Substitutions in a nanobody directed at a Deinococcus aldolase

The target was 7,8-dihydroneopterin aldolase from Deinococcus: MNSRVVLQGLEFFARHGVFAAETELGARFVVDAELHYPFADLNDDLSGAVNYAEAYALIAQLVTQERFDLIETLAARIARGLLAAHLPLQRVTVRVHKPAAPVAGIFRDIYAELTLDRETQSA

The starting binder was a nanobody of 118 residues: QVQLVEYGGGSVQAGGYLRLSCVASGSTFPPSAMGWYRQAPGKERELVASISLGGFTNYADSVKGRFTISRDNAKNTVYLQMNSLKPEDTAVYYCAAALSSGGGAIYWGQGTQVTVSS

Predicted starting complex, target first:
């Protein structure tokens, strides 16, 4: 079974990247996050669910209040943060989109994607 | 390396109560999430309750209304108040924590036995 809540199309303005134009002018970034956890025992009760408002707030904080050279790094930071913040999560997938990437070419989008499973091991 | 130590387990009669606590040592940050799992003989370990750093709580359906999780971030401690205990609550209870620095891995305590007799 593979159940998830998806936060899709979260838009932010930020200054991630290695080029001066990126750090000086900023750009629009889009984040998707898939929160994978079991739905079987929810019983229509908020206490059985992952709080996606808290998940949104964490993503917003990382995207807007930290700065990274690589969208791969931002994606990894978001994924690790979400797993650390929400014990019921078993897997998270994060996509960080950079539609205005400074690449000479015609394209709709460039993004980094990371899927991270929870490790259930050692103290 | 984080160490989790559980306190407060023991034996009690049905209808009674117990309060578990767990202290996370070896870290200067509060864990991003803390919680309690339990494992009865012949069963898989299950999440009983969890609490986020911001205080959002989750409970297994079997304990809703009877158990309350809370945390004290200044003391890196999580608590589980267990009321109206039933024999089916008998299990080893494990403290769990997830750290942002640990990539979301769950760190486990050694476990404390809770036994509820009819």
């Amino acid at each position: 079974m593979n159940s998830r809540v998806v936060l899709q199309g979260l838009e932010f303005f930020a200054r991630h990247g290695v080029f001066a134009a990126e750090t000086e002018l900023g750009a629009r970034f889009v984040v998707d996050a898939e929160l994978h956890y079991p739905f079987a025992d929810l019983n229509d009760d908020l206490s059985g669910a992952v709080n996606y408002a808290e998940a949104y707030a964490l993503i917003a904080q990382l995207v807007t209040q930290e700065r990274f050279d690589l969208i791969e790094t931002l994606a990894a930071r978001i994924a690790r943060g979400l797993l650390a913040a929400h014990l019921p999560l078993q897997r998270v997938t994060v996509r960080v989109h950079k539609p205005a990437a400074p690449v000479a070419g015609i394209f709709r989008d460039i993004y980094a994607e990371l899927t991270l499973d929870r490790e259930t091991q050692s103290a | 390396q984080v160490q989790l130590v559980e306190y407060g387990g023991g034996s009690v009669q049905a209808g009674g109560y117990l309060r578990l606590s767990c202290v996370a040592s070896g870290s200067t940050f509060p864990p991003s999430a803390m919680g309690w799992y339990r494992q009865a003989p012949g069963k898989e370990r299950e999440l009983v309750a969890s609490i986020s750093l911001g205080g959002f709580t989750n409970y297994a359906d079997s304990v809703k209304g009877r158990f309350t999780i809370s945390r004290d971030n200044a003391k890196n401690t999580v608590y589980l108040q267990m009321n109206s205990l039933k024999p089916e609550d008998t299990a080893v209870y494990y403290c769990a924590a997830a750290l942002s620095s640990g990539g979301g891995a769950i760190y486990w305590g050694q476990g404390t036995q809770v036994t509820v007799s009819s």

The site included the target's helical residues Arg77 to Ala85 and the following loop with Leu87 and Pro88, flanked by a polar stretch from Asp41 to Glu54 and a segment from Arg118 to Ala123. Numbering is sequential along each chain and follows no antibody scheme. All structures and binding outcomes here were computed, and none was measured.

The first round made Ser32Asp in CDR1, and predicted affinity improved over the starting design. Both serine and aspartate rested against the target's Ala84, and the new charge found no evident partner, so the contacts did not explain the gain. This variant became the current lead.

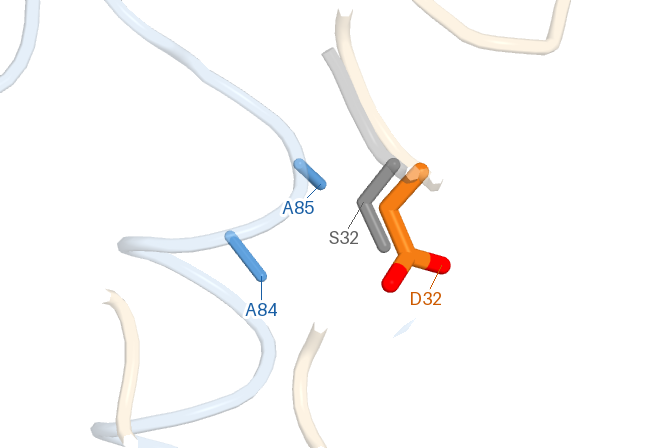
Ser32Asp near the target's Ala84 and Ala85, with the old side chain gray, the new one orange and target residues blue. These views use one predicted model apiece and draw its polar contacts as dashes; the text counts only contacts that most of the models share.

Should the binder carry Ser50Val/Leu99Trp, in CDR2 and CDR3, its affinity was expected to fall. Valine met the target's Leu87 as serine had, and tryptophan, like leucine, only grazed its Ala84. Elsewhere, the binder's Ala105 gained contacts, but its Leu47, Phe56 and Asn58 lost some, and its Asp61 approached the like-charged target Asp45. This suggested an unfavorable shift in seating, and the pair was dropped.

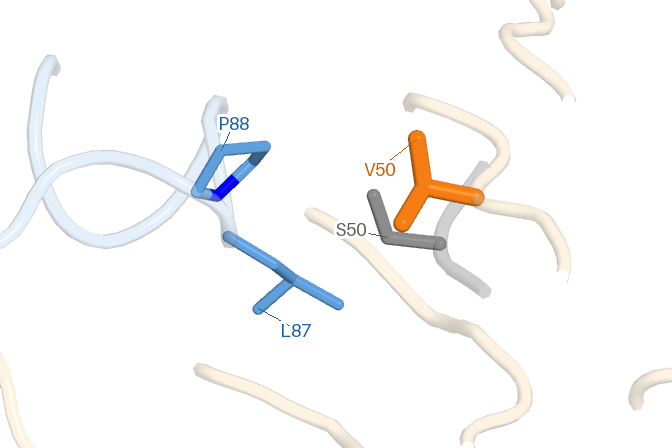
Ser50Val beside the target's Leu87 and Pro88.

As a result of Asn58Asp/Ile106Leu, in CDR2 and CDR3, much predicted affinity was lost. Asn58 had hydrogen-bonded to the target backbone at Ser47 and Ala49, while Ile106 lay against target Leu87 and Arg118. The variant could not be placed reliably and was discarded. Aspartate lacks asparagine's donor group and leucine branches differently, so either could have spoiled the fit.

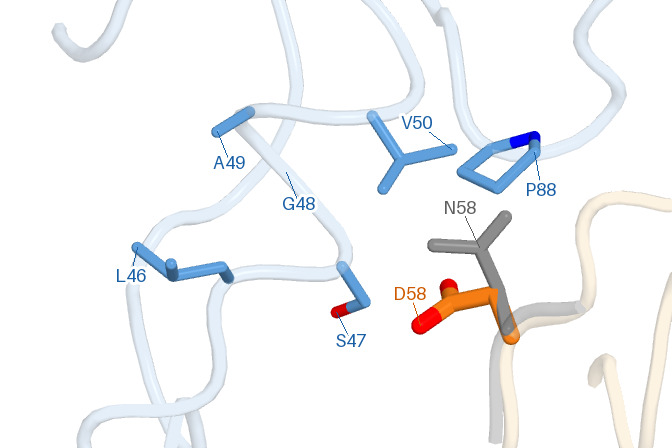
Asn58Asp with the target's Leu46 to Val50 and Pro88.

For Gly104Ile/Ile106Val in CDR3, the prediction was a steep decline from the current lead. The backbone of Gly104 had hydrogen-bonded to the target's Arg118, but the variant had no dependable bound position. Added bulk at 104 or shorter reach at 106 may have been responsible, and neither was kept.

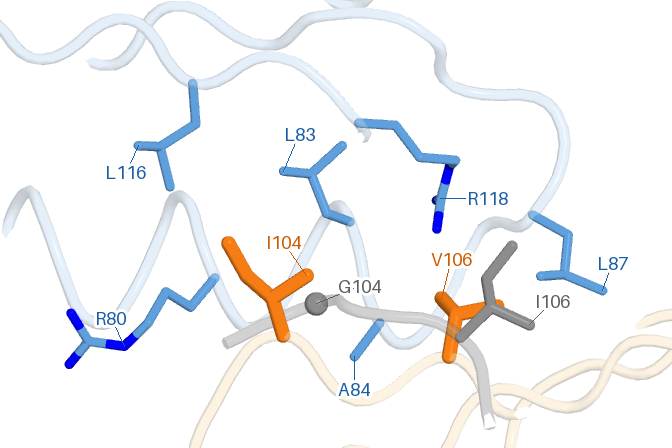
Gly104Ile/Ile106Val among the target's Arg80, Leu83, Ala84, Leu87, Leu116 and Arg118.

With Ser50Asn/Tyr59Leu in CDR2, affinity was predicted to fall sharply. Asn50 still touched the target's Leu87, and Leu59 kept the backbone hydrogen bond to target Ser47 but lost the tyrosine's packing there. The binder's Leu47 and Asn58 also parted from target Pro88. The larger residue at 50 may have pushed them away, although the leucine could share the blame. The current lead stood.

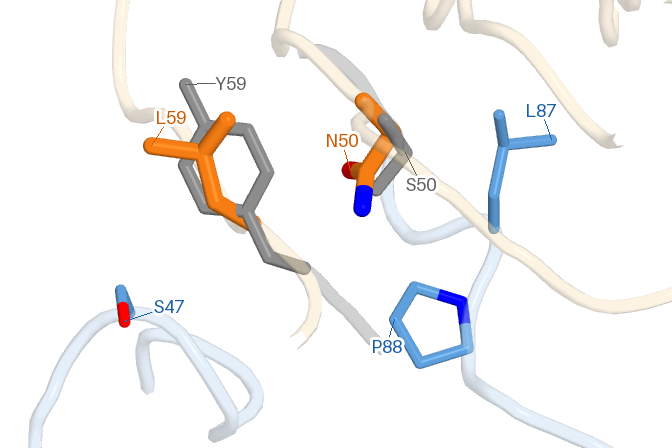
Ser50Asn/Tyr59Leu near the target's Ser47, Leu87 and Pro88.

Ala33Ser/Ser52Thr, in CDR1 and CDR2, brought a gain in predicted affinity. Ser33 kept alanine's backbone hydrogen bond to the target's Ala84 and its packing on Ala85 and Leu87, while its hydroxyl added a bond to the Ala84 backbone. Thr52 preserved the hydrogen bond to target Glu54 and now packed against it too. The binder's Ser100 also formed a hydrogen bond with target Arg77. Both small additions seemed to extend existing contacts, and the pair entered the current lead.

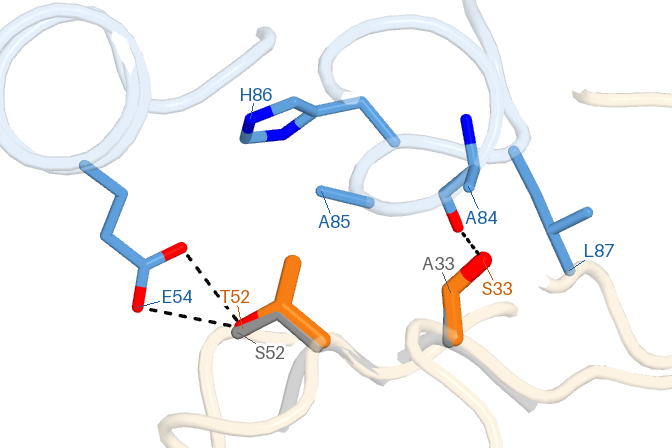
Ala33Ser/Ser52Thr with the target's Glu54 and Ala84 to Leu87.

The next round tried Leu99Trp alone, and the prediction showed no real departure from the current lead. Either side chain merely brushed the target's Ala84, so the larger ring apparently had little to engage and was not adopted. This pointed to Ser50Val as the likelier cause of the earlier decline, though the background had since changed.

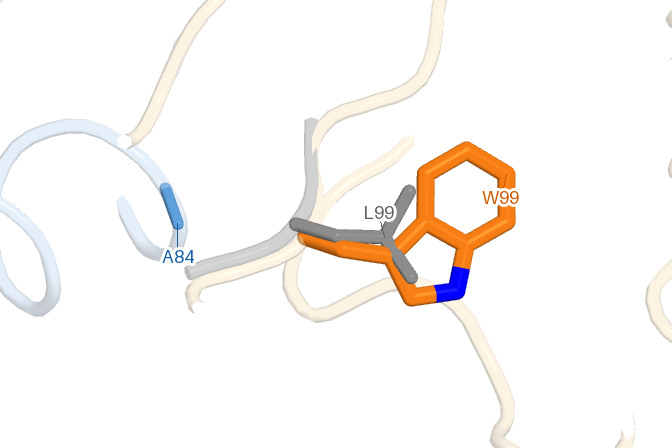
Leu99Trp near the target's Ala84.

Should the binder carry Gly35Pro/Ser100Thr, in CDR1 and CDR3, its affinity was expected to drop steeply. Gly35 had lain at the fringe of the target's Leu87, and Ser100 had bonded to its Arg77. No convincing complex emerged, and the pair was dropped. Proline may have distorted the nanobody's backbone, but a contribution from threonine could not be excluded.

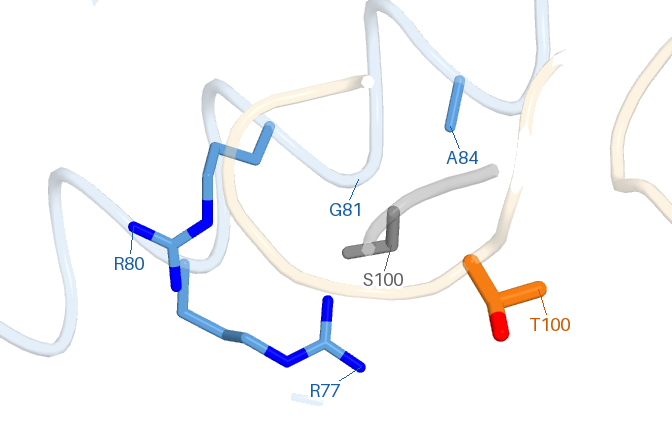
Ser100Thr, superimposed on the earlier design's pose, with the target's Arg77, Arg80, Gly81 and Ala84.

As a result of Ala96Phe/Ala98Leu in CDR3, predicted affinity was greatly reduced. Ala96 had only skimmed the target's Leu87, while Ala98 sat against its Ala84. The variant's placement was uncertain, perhaps because one or both larger side chains prevented a close approach to the helix. Both alanines stayed.

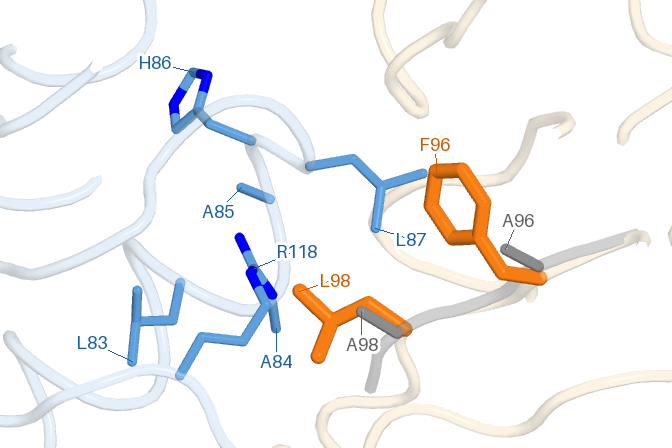
Ala96Phe/Ala98Leu, superimposed on the earlier design's pose, with the target's Leu83 to Leu87 and Arg118.

For Gly104Tyr in CDR3, the computed outcome was a large decline from the current lead. The ring reached the target's Arg80, Leu83 and Leu116, but the backbone bond to Arg118 disappeared. So did the backbone-to-backbone bond from binder Ser33 to target Ala84, and bonds from binder Asn58 and Ser100 to target Ser47 and Arg77. Bulk here probably levered the binder off its other contacts, which would also fit the Gly104Ile variant. Glycine was retained.

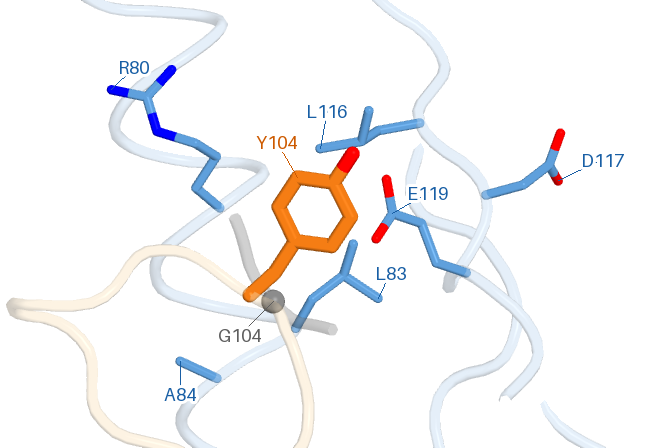
Gly104Tyr with the target's Arg80, Leu83, Ala84, Leu116, Asp117 and Glu119.

With Ser33Phe/Thr52Asp, in CDR1 and CDR2, affinity was predicted to fall a long way. The binder moved to a different pose, with Phe33 against the target's Leu25 and Asp52 in a salt bridge with its Arg28. The original site probably had no room for the ring, and aspartate would have faced the negative charge of target Glu54. The pair was rejected.

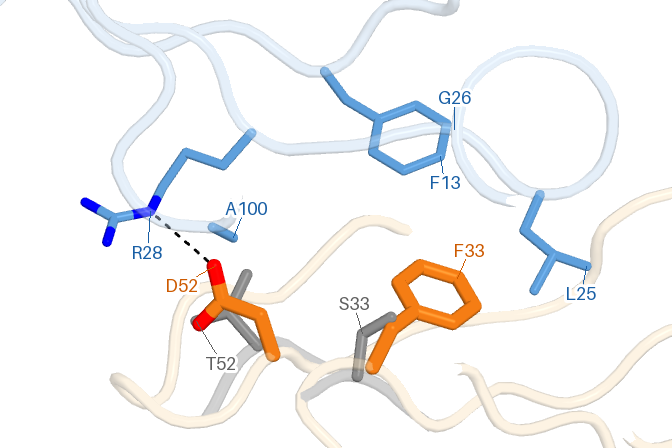
Ser33Phe/Thr52Asp, with the old binder superimposed on the variant's pose, near the target's Phe13, Leu25, Gly26, Arg28 and Ala100.

Through Phe56Tyr/Ser100Ala, in CDR2 and CDR3, predicted affinity was gained. Phe56 had leaned on the target's Leu46 and Asn51. Tyrosine kept the Asn51 contact and added hydrogen bonds to the target backbone at Leu46 and Ala49. Ala100 gave up the bond to target Arg77 and only lightly touched that helix, while binder Lys64 gained packing on target Asp45. The tyrosine hydroxyl was a plausible source of the gain, but it was not tested alone. Both substitutions joined the current lead.

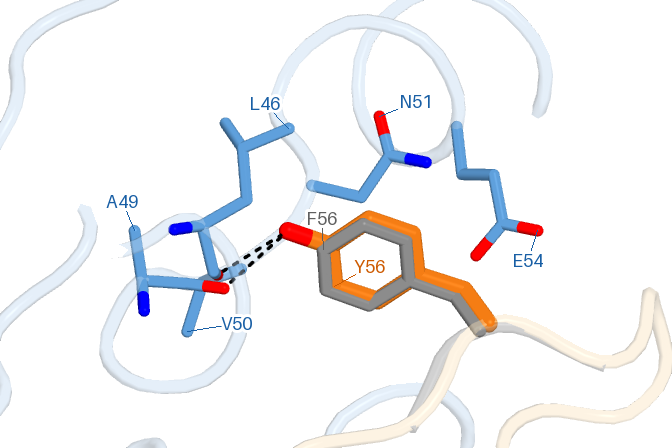
Phe56Tyr with the target's Leu46, Ala49, Val50, Asn51 and Glu54.

For Ala105Leu in CDR3, the prediction was essentially level with the current lead. Leucine exchanged a contact with the target's Gln121 for one with its Glu119, and binder Lys64 lost its packing on target Asp45. A larger hydrophobic group seemed to offer little beside these polar residues, so alanine stayed.

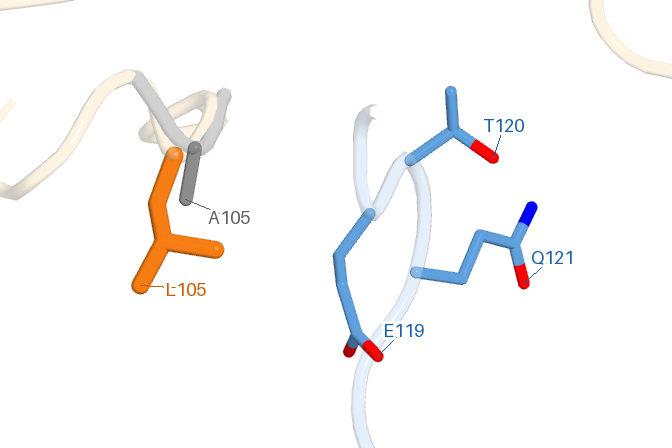
Ala105Leu beside the target's Glu119, Thr120 and Gln121.

Should the binder carry Ser33Pro/Ile106Leu, in CDR1 and CDR3, its affinity was expected to fall heavily. Ser33 had bonded to the target's Ala84, and Ile106 had combined packing on target Leu87, Arg118 and Thr120 with backbone bonds to Glu119 and Gln121. The variant found no trustworthy pose and was set aside. Proline has neither a hydroxyl nor a backbone NH, while leucine may have fitted poorly at 106.

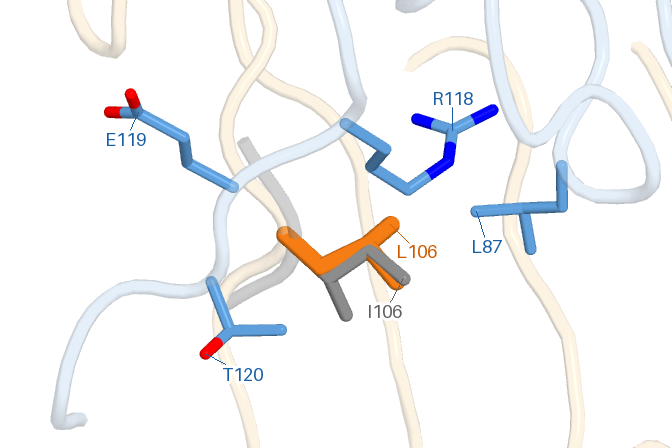
Ile106Leu, superimposed on the earlier design's pose, with the target's Leu87, Arg118, Glu119 and Thr120.

As a result of Ala98Asn/Gly103Ser in CDR3, a great deal of predicted affinity was lost. Ala98 had rested on the target's Ala84, and Gly103 had passed lightly by its Arg80 and Leu83. The bound arrangement became uncertain, possibly from crowding against the helix or reduced loop flexibility. The current lead was unchanged.

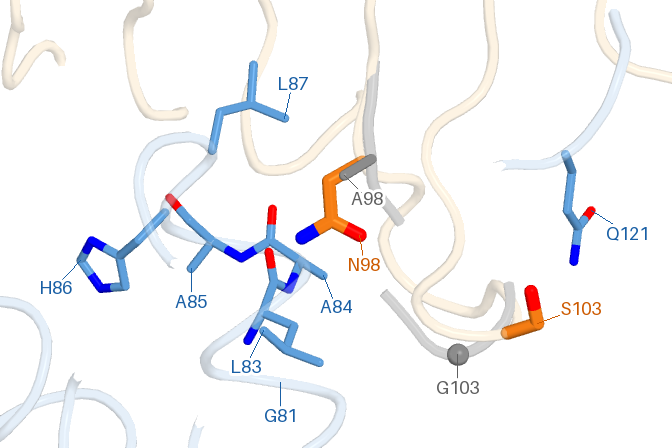
Ala98Asn/Gly103Ser, superimposed on the earlier design's pose, with the target's Gly81, Leu83 to Leu87 and Gln121.

The best design overall carried Ser32Asp/Ala33Ser/Ser52Thr/Phe56Tyr/Ser100Ala. It was predicted to bind far better than the start, with moderate confidence in its modelled interface. Its sequence was: QVQLVEYGGGSVQAGGYLRLSCVASGSTFPPDSMGWYRQAPGKERELVASITLGGYTNYADSVKGRFTISRDNAKNTVYLQMNSLKPEDTAVYYCAAALASGGGAIYWGQGTQVTVSS

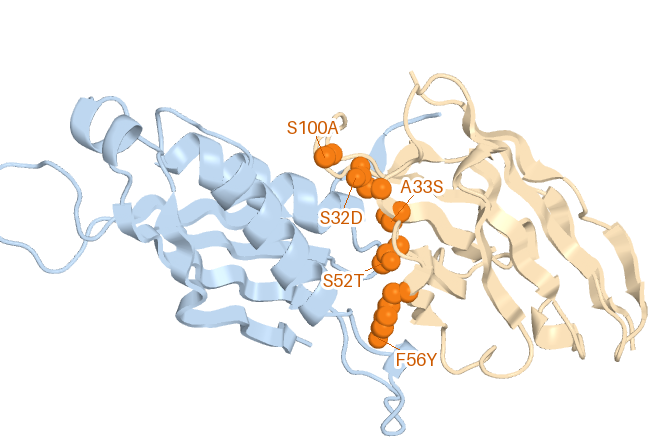
The final complex, with the target pale blue, the binder pale orange and side chains that differ from the start as orange spheres.

The predictions favored a close fit around the target's Ala84 and Leu87, with small binder residues at 33, 50 and 98, glycine at 104, and aspartate at 32 for reasons that remained unclear. Along the target's polar stretch they favored hydrogen-bond donors, with Thr52 facing Glu54 and Tyr56 and Asn58 reaching the exposed backbone, while the binder's Asp61 and Lys64 paired with target Asn43 and Asp45. Binder Ile106 bridged target Leu87 and the segment from Arg118 to Gln121, and every variant replacing it fared much worse, though always alongside another substitution.

The clearest thing to avoid was bulk at binder position 104. Paired substitutions also argued against larger residues at 50, 96 and 98, phenylalanine at 33, proline at 33 or 35, and aspartate at 52 or 58. Larger hydrophobic side chains at 99 and 105 brought no predicted benefit.